The surface this nanobody covered on bacterial phosphopantetheine adenylyltransferase consisted mainly of two helical stretches and the loops leading into them. It offered several acidic side chains, a short run of serines, an arginine, and patches of tyrosine, alanine and leucine.

The target sequence: MKVAVFAGSFDPFTLGHEDIVEQALHVFDRLVIGVGQSSSKRPLFSDEERVEIIQDIYKDRPEISVKAFAGLVVDFARKENATCLVRGLRTEADFSYEMPMAMTNHKISPEIQTVFFPTKSQFAYVSSSLVKELSVHGGDVSSFVPPMVVARMSQKNS

The starting nanobody: QVQLVESGGGLVQAGGSLRLSCAASGIIFIDYDMAWYRQDPGKQRALVARIFVGGYIIYDDSVKGRFTISRDNAKNTVHLQMNSLKPEDTAVYYCNARLHQYEVDYWGQGTQVTVSS

Structure prediction before any mutation:
């Protein structure tokens, strides 16, 4: 039984994140999606809303669980009996940013490995930042996020 | 060491044009979303335009049709062509580089644009 954690702010959850979840499940038996605190001063969705949205996306997938967490991601992974952290990489700059964090996490908890999955080319330029800015300016986000996210954004804006 | 250096600001008549340039060093430029922000006296910085990795572009409604953002990945530069300038466009303009998913921002020193009536 191989369990991994995919952690992030997910504000909002995007098609790029969805792709990483599916790639991870080719390798791992279960995936815990950990919703951390948003770094944004103006998050699109509350912590609770982000968990609810992702839970609804994956409601028919028993191999996927979705939980909020605070504090160190390695402590969360340990609580969930995960041995790996999953991250997506799009670019060389992403790797340069991610590698020091992965090395720090491994030093803190040597039993937990970080696994990187490459983002598929059609999602390489999808980001939560792009989605937020499109939404603020009335742009169509349907090419960048799952349908449940579109629906929840429409409710927020109406 | 990341540096963003703006140029091209100045004084111009209403209806005139300016072209701002920002030269970036110390980042993997093609992997960053590049933007122009402006700051009116006593207000927070506001987005004017952003050009995302992959070429998608967003403009603030107040500048749509008048301003054009572009990037030259070979020269590590981003530009803002500002046409049909209005006195309301008077502000300090800042170059911004963002590694989008991490909300890591770098800022230039700013360049003054003054539009006289």

Residues are numbered sequentially along each chain, not by an antibody scheme. In the starting model, the nanobody's first binding loop, CDR1, met target T91 to A93. CDR2 covered target Y125 and the helix from S129 to H137, and CDR3 reached across both helices.

Each mutant carried one replacement, chosen by a script and made in the incumbent, the best design up to that point. Every structure and verdict here reflects how a prediction model saw the interface, and none was measured in a lab.

## Mutant 1: R50K

R50K, in CDR2, was inferior to the starting design by the score. The arginine had rested against target E133 and formed a salt bridge with it, whereas the lysine version could not be placed with confidence. Lysine keeps the positive charge, so arginine's longer reach or broad, hydrogen-bonding tip may have mattered too.

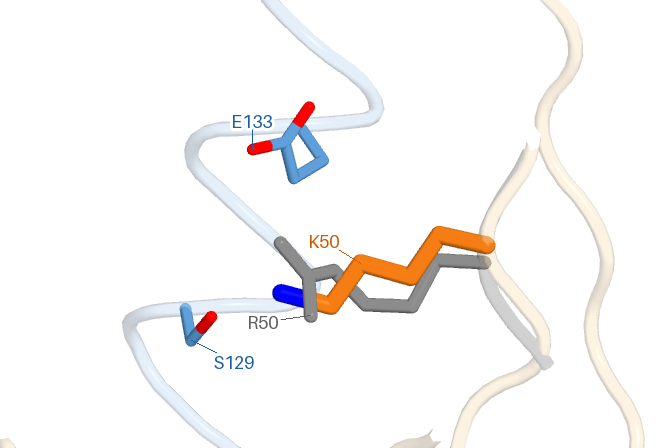
R50K beside target S129 and E133, with the old side chain in gray, the new one in orange and target residues in blue. Each close-up shows one of several predicted models, with close polar atoms joined by dashes; some don't hold up in repeat predictions, and the text doesn't count them.

## Mutant 2: H100F

The score rated H100F, in CDR3, far inferior. The histidine had hydrogen-bonded to target R90 and nestled against S127 and S129. With phenylalanine, the binding arrangement became uncertain, perhaps because a larger, wholly nonpolar ring suited these polar neighbors poorly.

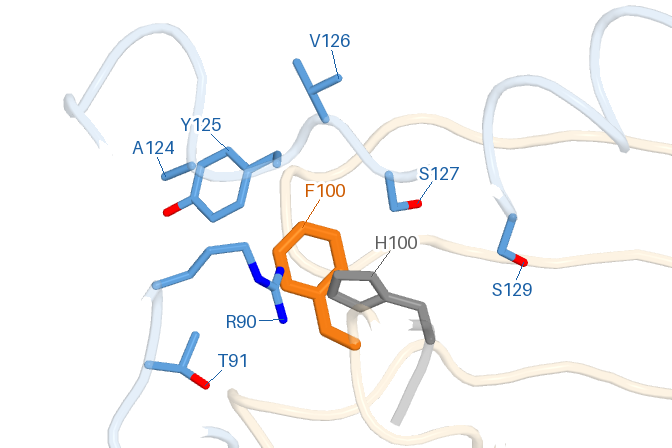
H100F laid onto the earlier design's pose, with target R90, Y125, S127 and S129 among the residues drawn.

## Mutant 3: D31G

D31G, in CDR1, came out about level by the score and was not kept. The aspartate had contacted target T91 and A93 and hydrogen-bonded to the backbone of E92 and A93, where a helix begins. Glycine only grazed T91 and A93. The contacts did not explain why losing those bonds cost so little.

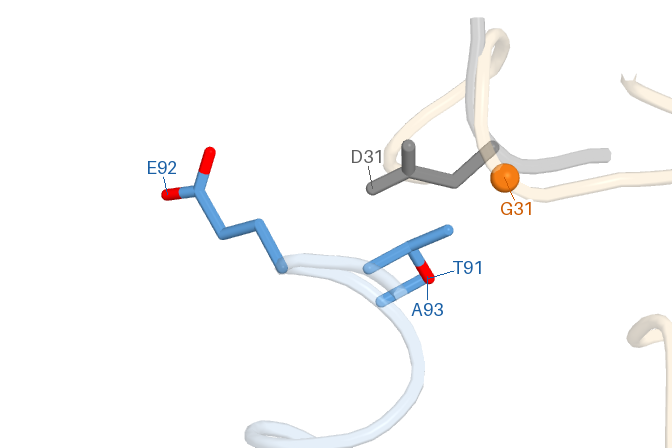
D31G next to target T91, E92 and A93.

## Mutant 4: D31L

At the same position, D31L proved far inferior by the score. The aspartate's hold on the target backbone gave way to a complex the model could not settle. A helix's first turn exposes backbone NH groups, and leucine may have covered them without offering a hydrogen-bond partner.

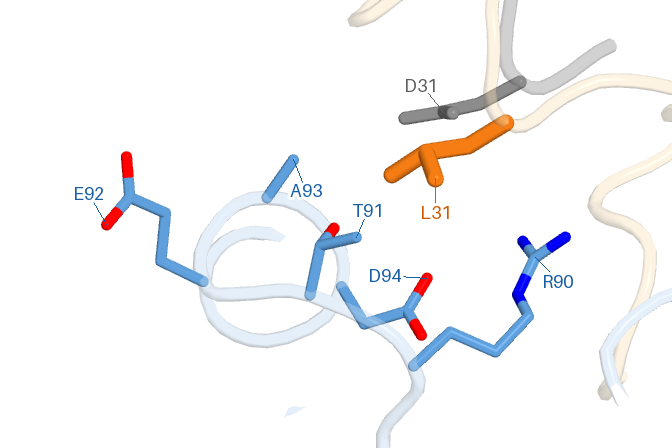
D31L with the target stretch from R90 to D94.

## Mutant 5: Y102V

The CDR3 replacement Y102V was far inferior by the score. The tyrosine had lain against target D94, Y97 and E98 and hydrogen-bonded to E98. No dependable placement emerged with valine, which has no hydroxyl and was probably too short to span that helix face.

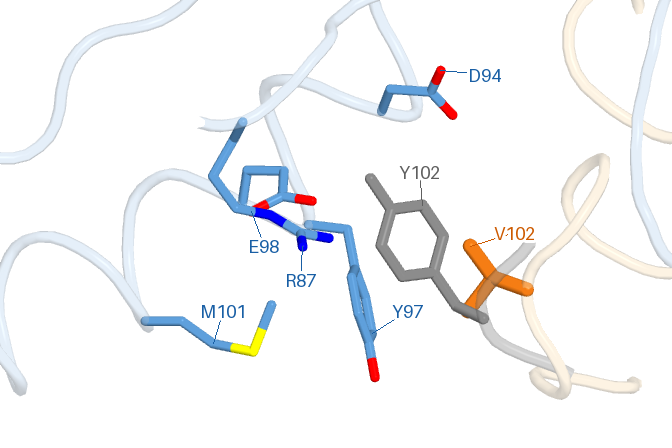
Y102V overlaid on the earlier design's pose, near target R87, D94, Y97, E98 and M101.

## Mutant 6: D31Y

Back in CDR1, D31Y scored as inferior to the incumbent. Aspartate had fitted against target T91 to A93, but tyrosine left the nanobody's position in doubt. Its ring may have been hard to accommodate so close to the target backbone.

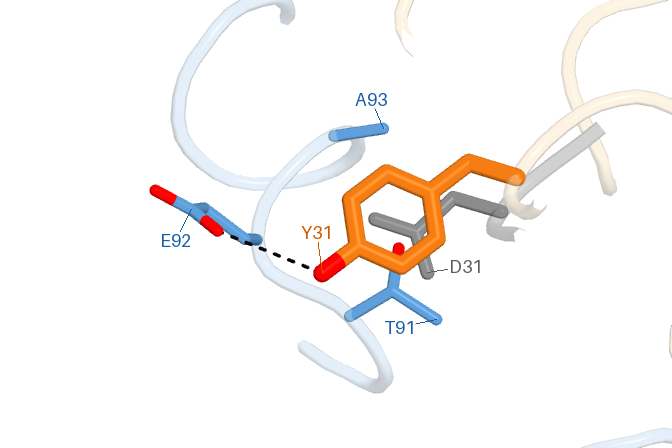
D31Y alongside target T91, E92 and A93.

## Mutant 7: D31R

D31R gave an inferior design by the score. The model offered no trustworthy arrangement to replace the aspartate's bonds to target E92 and A93. The start of a helix tends to favor negative charge, so a long, positive side chain was a plausible mismatch.

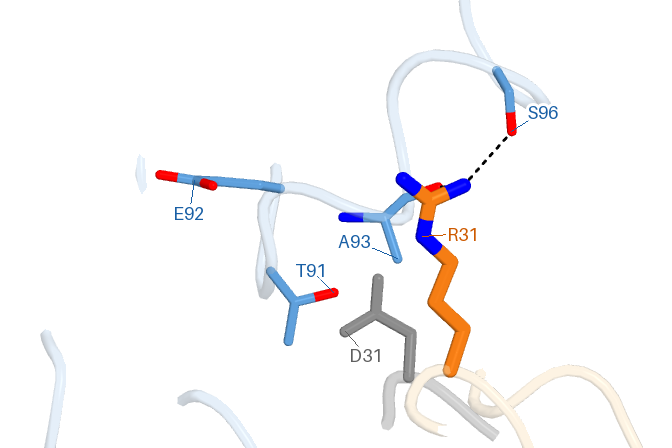
D31R with target T91, E92, A93 and S96.

## Mutant 8: D31N

By the score, D31N was far inferior. Asparagine is nearly the size of the aspartate that had bonded to the target backbone, yet the complex became uncertain. Bulk alone could not explain this, nor could lost charge, since glycine was tolerated. One reading is that a side chain here had to suit the helix start closely to be worth having.

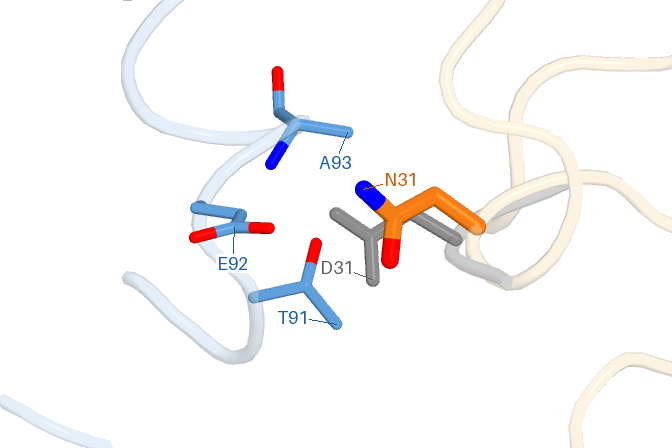
D31N facing target T91, E92 and A93.

## Mutant 9: I58V

I58V, in CDR2, was inferior by the score, leaving the starting design as the incumbent. The isoleucine had sat against target E133, L134 and H137. Valine is just one carbon smaller, but it yielded no reliable pose, suggesting that this patch needed isoleucine's full reach.

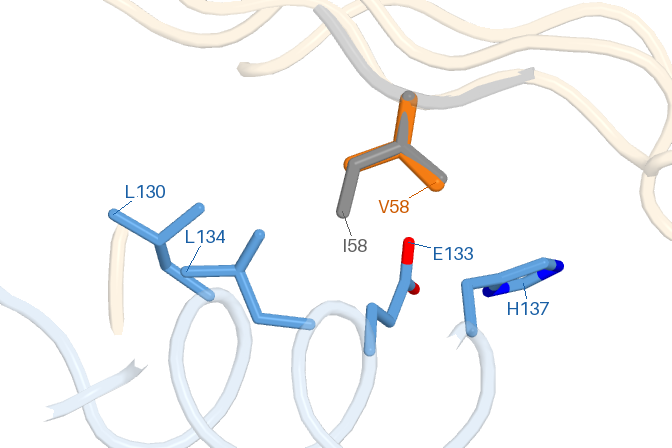
I58V placed on the earlier design's pose, with target L130, E133, L134 and H137.

## Mutant 10: Q101D

Q101D, in CDR3, was far superior by the score and became the incumbent. The glutamine had only brushed target R90, whereas the aspartate hydrogen-bonded to the backbone of target S128. That serine begins a helix, where exposed NH groups can welcome a short, negative side chain. The positive charge of nearby R90 may also have helped.

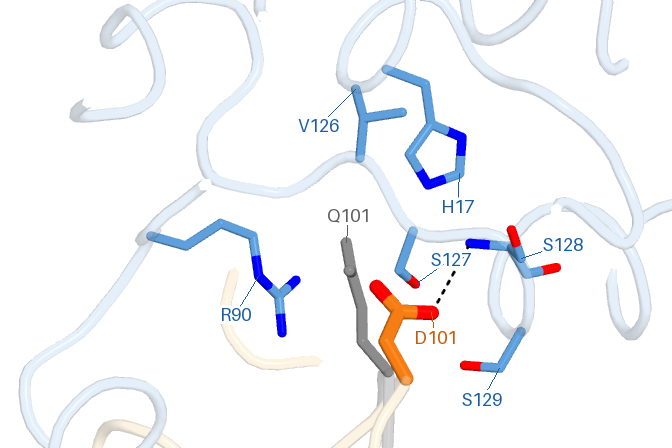
Q101D among target H17, R90 and V126 to S129.

## Mutant 11: I58T

Added to the Q101D incumbent, I58T scored as far inferior. Isoleucine had covered target E133, L134 and H137, but with threonine the model could not position the nanobody reliably. Threonine is shaped like valine and carries a hydroxyl, so it may have added unwelcome polarity to the same loss of reach.

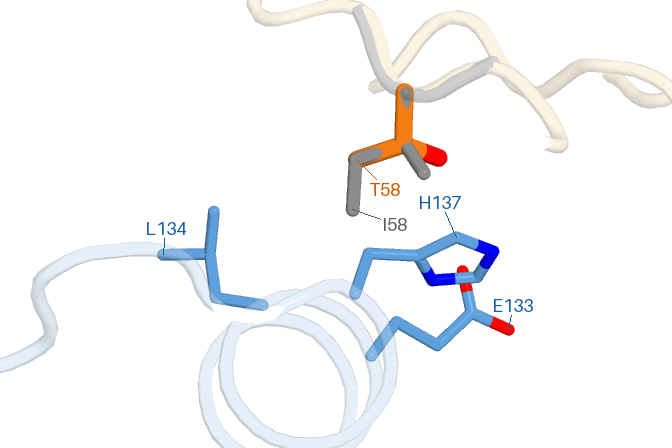
I58T superimposed on the earlier design's pose, beside target E133, L134 and H137.

## Mutant 12: H100A

The score judged H100A superior, and it was carried forward with Q101D. In the previous incumbent, the histidine had touched target S127 and S129 but no longer hydrogen-bonded to R90. Alanine bonded to R90 through its own backbone. Next door, binder D101 gained contact with target S127 and S128, plus a hydrogen bond from its backbone to S129.

Removing the ring probably let CDR3 settle closer to the serines. That would also fit the result with bulky phenylalanine, although that mutant was made before D101 was present.

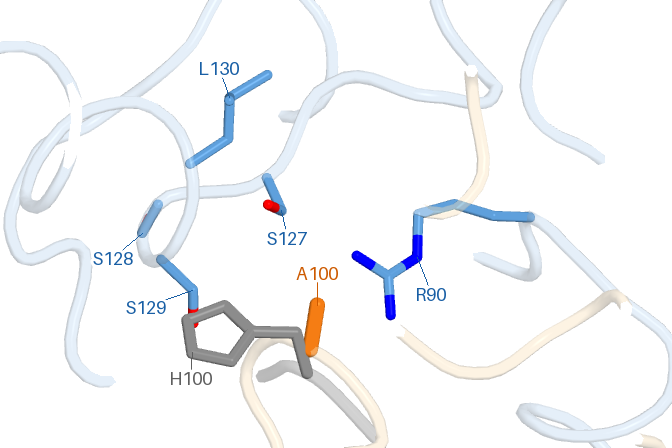
H100A with target R90 and S127 to L130.

## Mutant 13: R50N

Against the new incumbent, R50N was inferior by the score. The arginine's salt bridge with target E133 dwindled to a glancing contact from asparagine, and binder R98 lost its own salt bridge to the same glutamate. R50 may therefore have helped organize a charged cluster, a role that neither lysine nor asparagine appeared to fill.

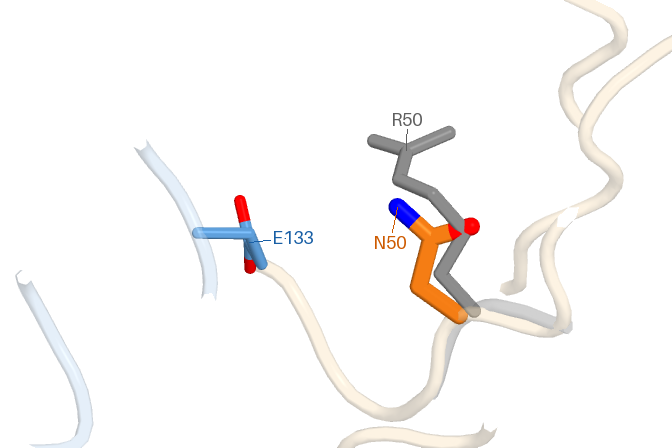
R50N opposite target E133.

## Mutant 14: F52N

In CDR2, F52N ranked as inferior by the score. The phenylalanine had leaned on target L130 and E133. Asparagine instead hydrogen-bonded to the backbone of target Y125, while binder I28 lost contact with target A93. The new bond apparently did not make up for the lost packing.

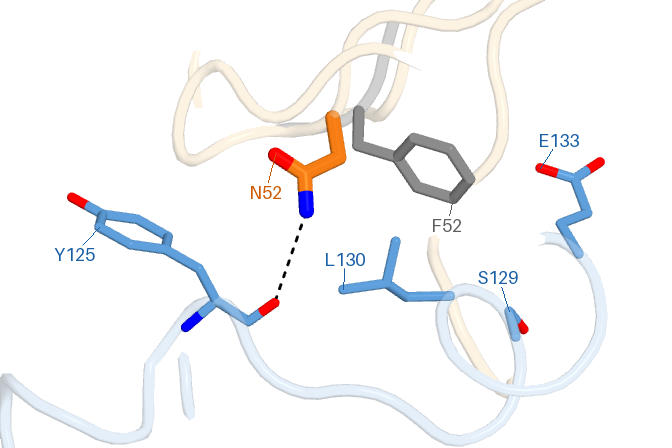
F52N near target Y125, S129, L130 and E133.

## Mutant 15: D101N

D101N turned out inferior by the score. In the incumbent, the aspartate formed a salt bridge with target R90, sat against S127 and S128, and hydrogen-bonded to the backbone of S128 and S129, with further bonding to S129. Asparagine only skimmed these residues. Because the two side chains are so alike in shape, the negative charge was probably what held this network together.

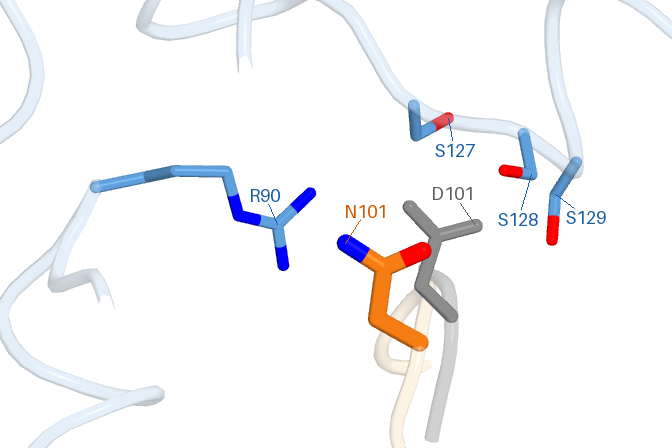
D101N with target R90, S127, S128 and S129.

## Mutant 16: V53I

V53I, in CDR2, left the score essentially unchanged, and the incumbent stayed. Valine and isoleucine both rested on target Y125, and the extra carbon found no new partner.

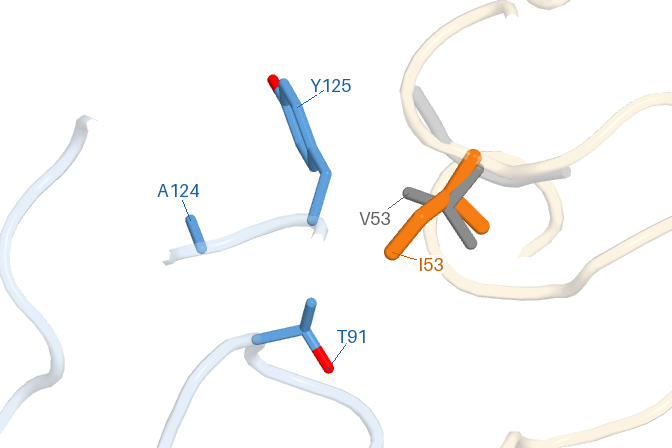
V53I beside target T91, A124 and Y125.

## The final design

The best design combined Q101D and H100A. It was far superior to the start by the score, and its interface was predicted with confidence. That model also showed a hydrogen bond from binder E103 to target S39, which no mutant tested directly.

Its sequence: QVQLVESGGGLVQAGGSLRLSCAASGIIFIDYDMAWYRQDPGKQRALVARIFVGGYIIYDDSVKGRFTISRDNAKNTVHLQMNSLKPEDTAVYYCNARLADYEVDYWGQGTQVTVSS

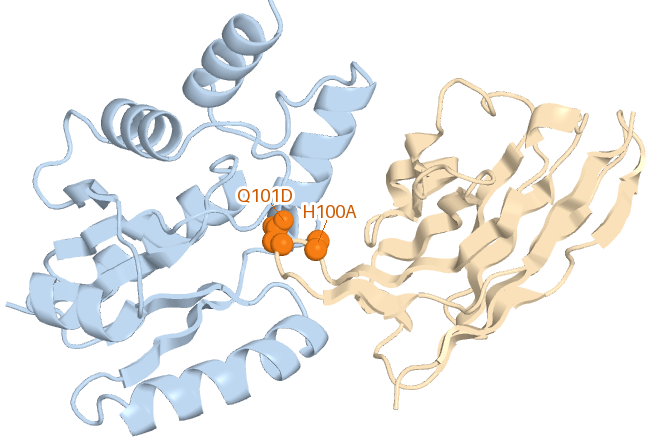
The whole final complex, with the target in pale blue, the nanobody in pale orange and the side chains changed by H100A and Q101D as orange spheres.

## What this target wanted from a binder

The predictions favored a short, negative side chain at binder position 101, facing target R90 and the helix that begins at S128. Aspartate outperformed both glutamine and asparagine. With it in place, a small alanine at position 100 was preferred to histidine.

Along the rest of that helix, they favored binder R50 joining R98 in salt bridges to target E133, with the ring of binder F52 against target L130 and the full nonpolar length of binder I58 against target L134 and H137. On the other helix, the large, hydrogen-bonding side chain of binder Y102 suited target D94, Y97 and E98. Binder I28, L99 and V104 added nonpolar contacts there but were never varied. Binder position 31 accepted aspartate or glycine, and position 53 accepted valine or isoleucine.

The binder replacements to avoid, by these predictions, were lysine or asparagine at 50, smaller side chains at 52, 58 and 102, phenylalanine at 100, a neutral amide at 101, and leucine, tyrosine, arginine or asparagine at 31. Several looked conservative on paper, but the model favored a close match of charge and reach to each patch of the target.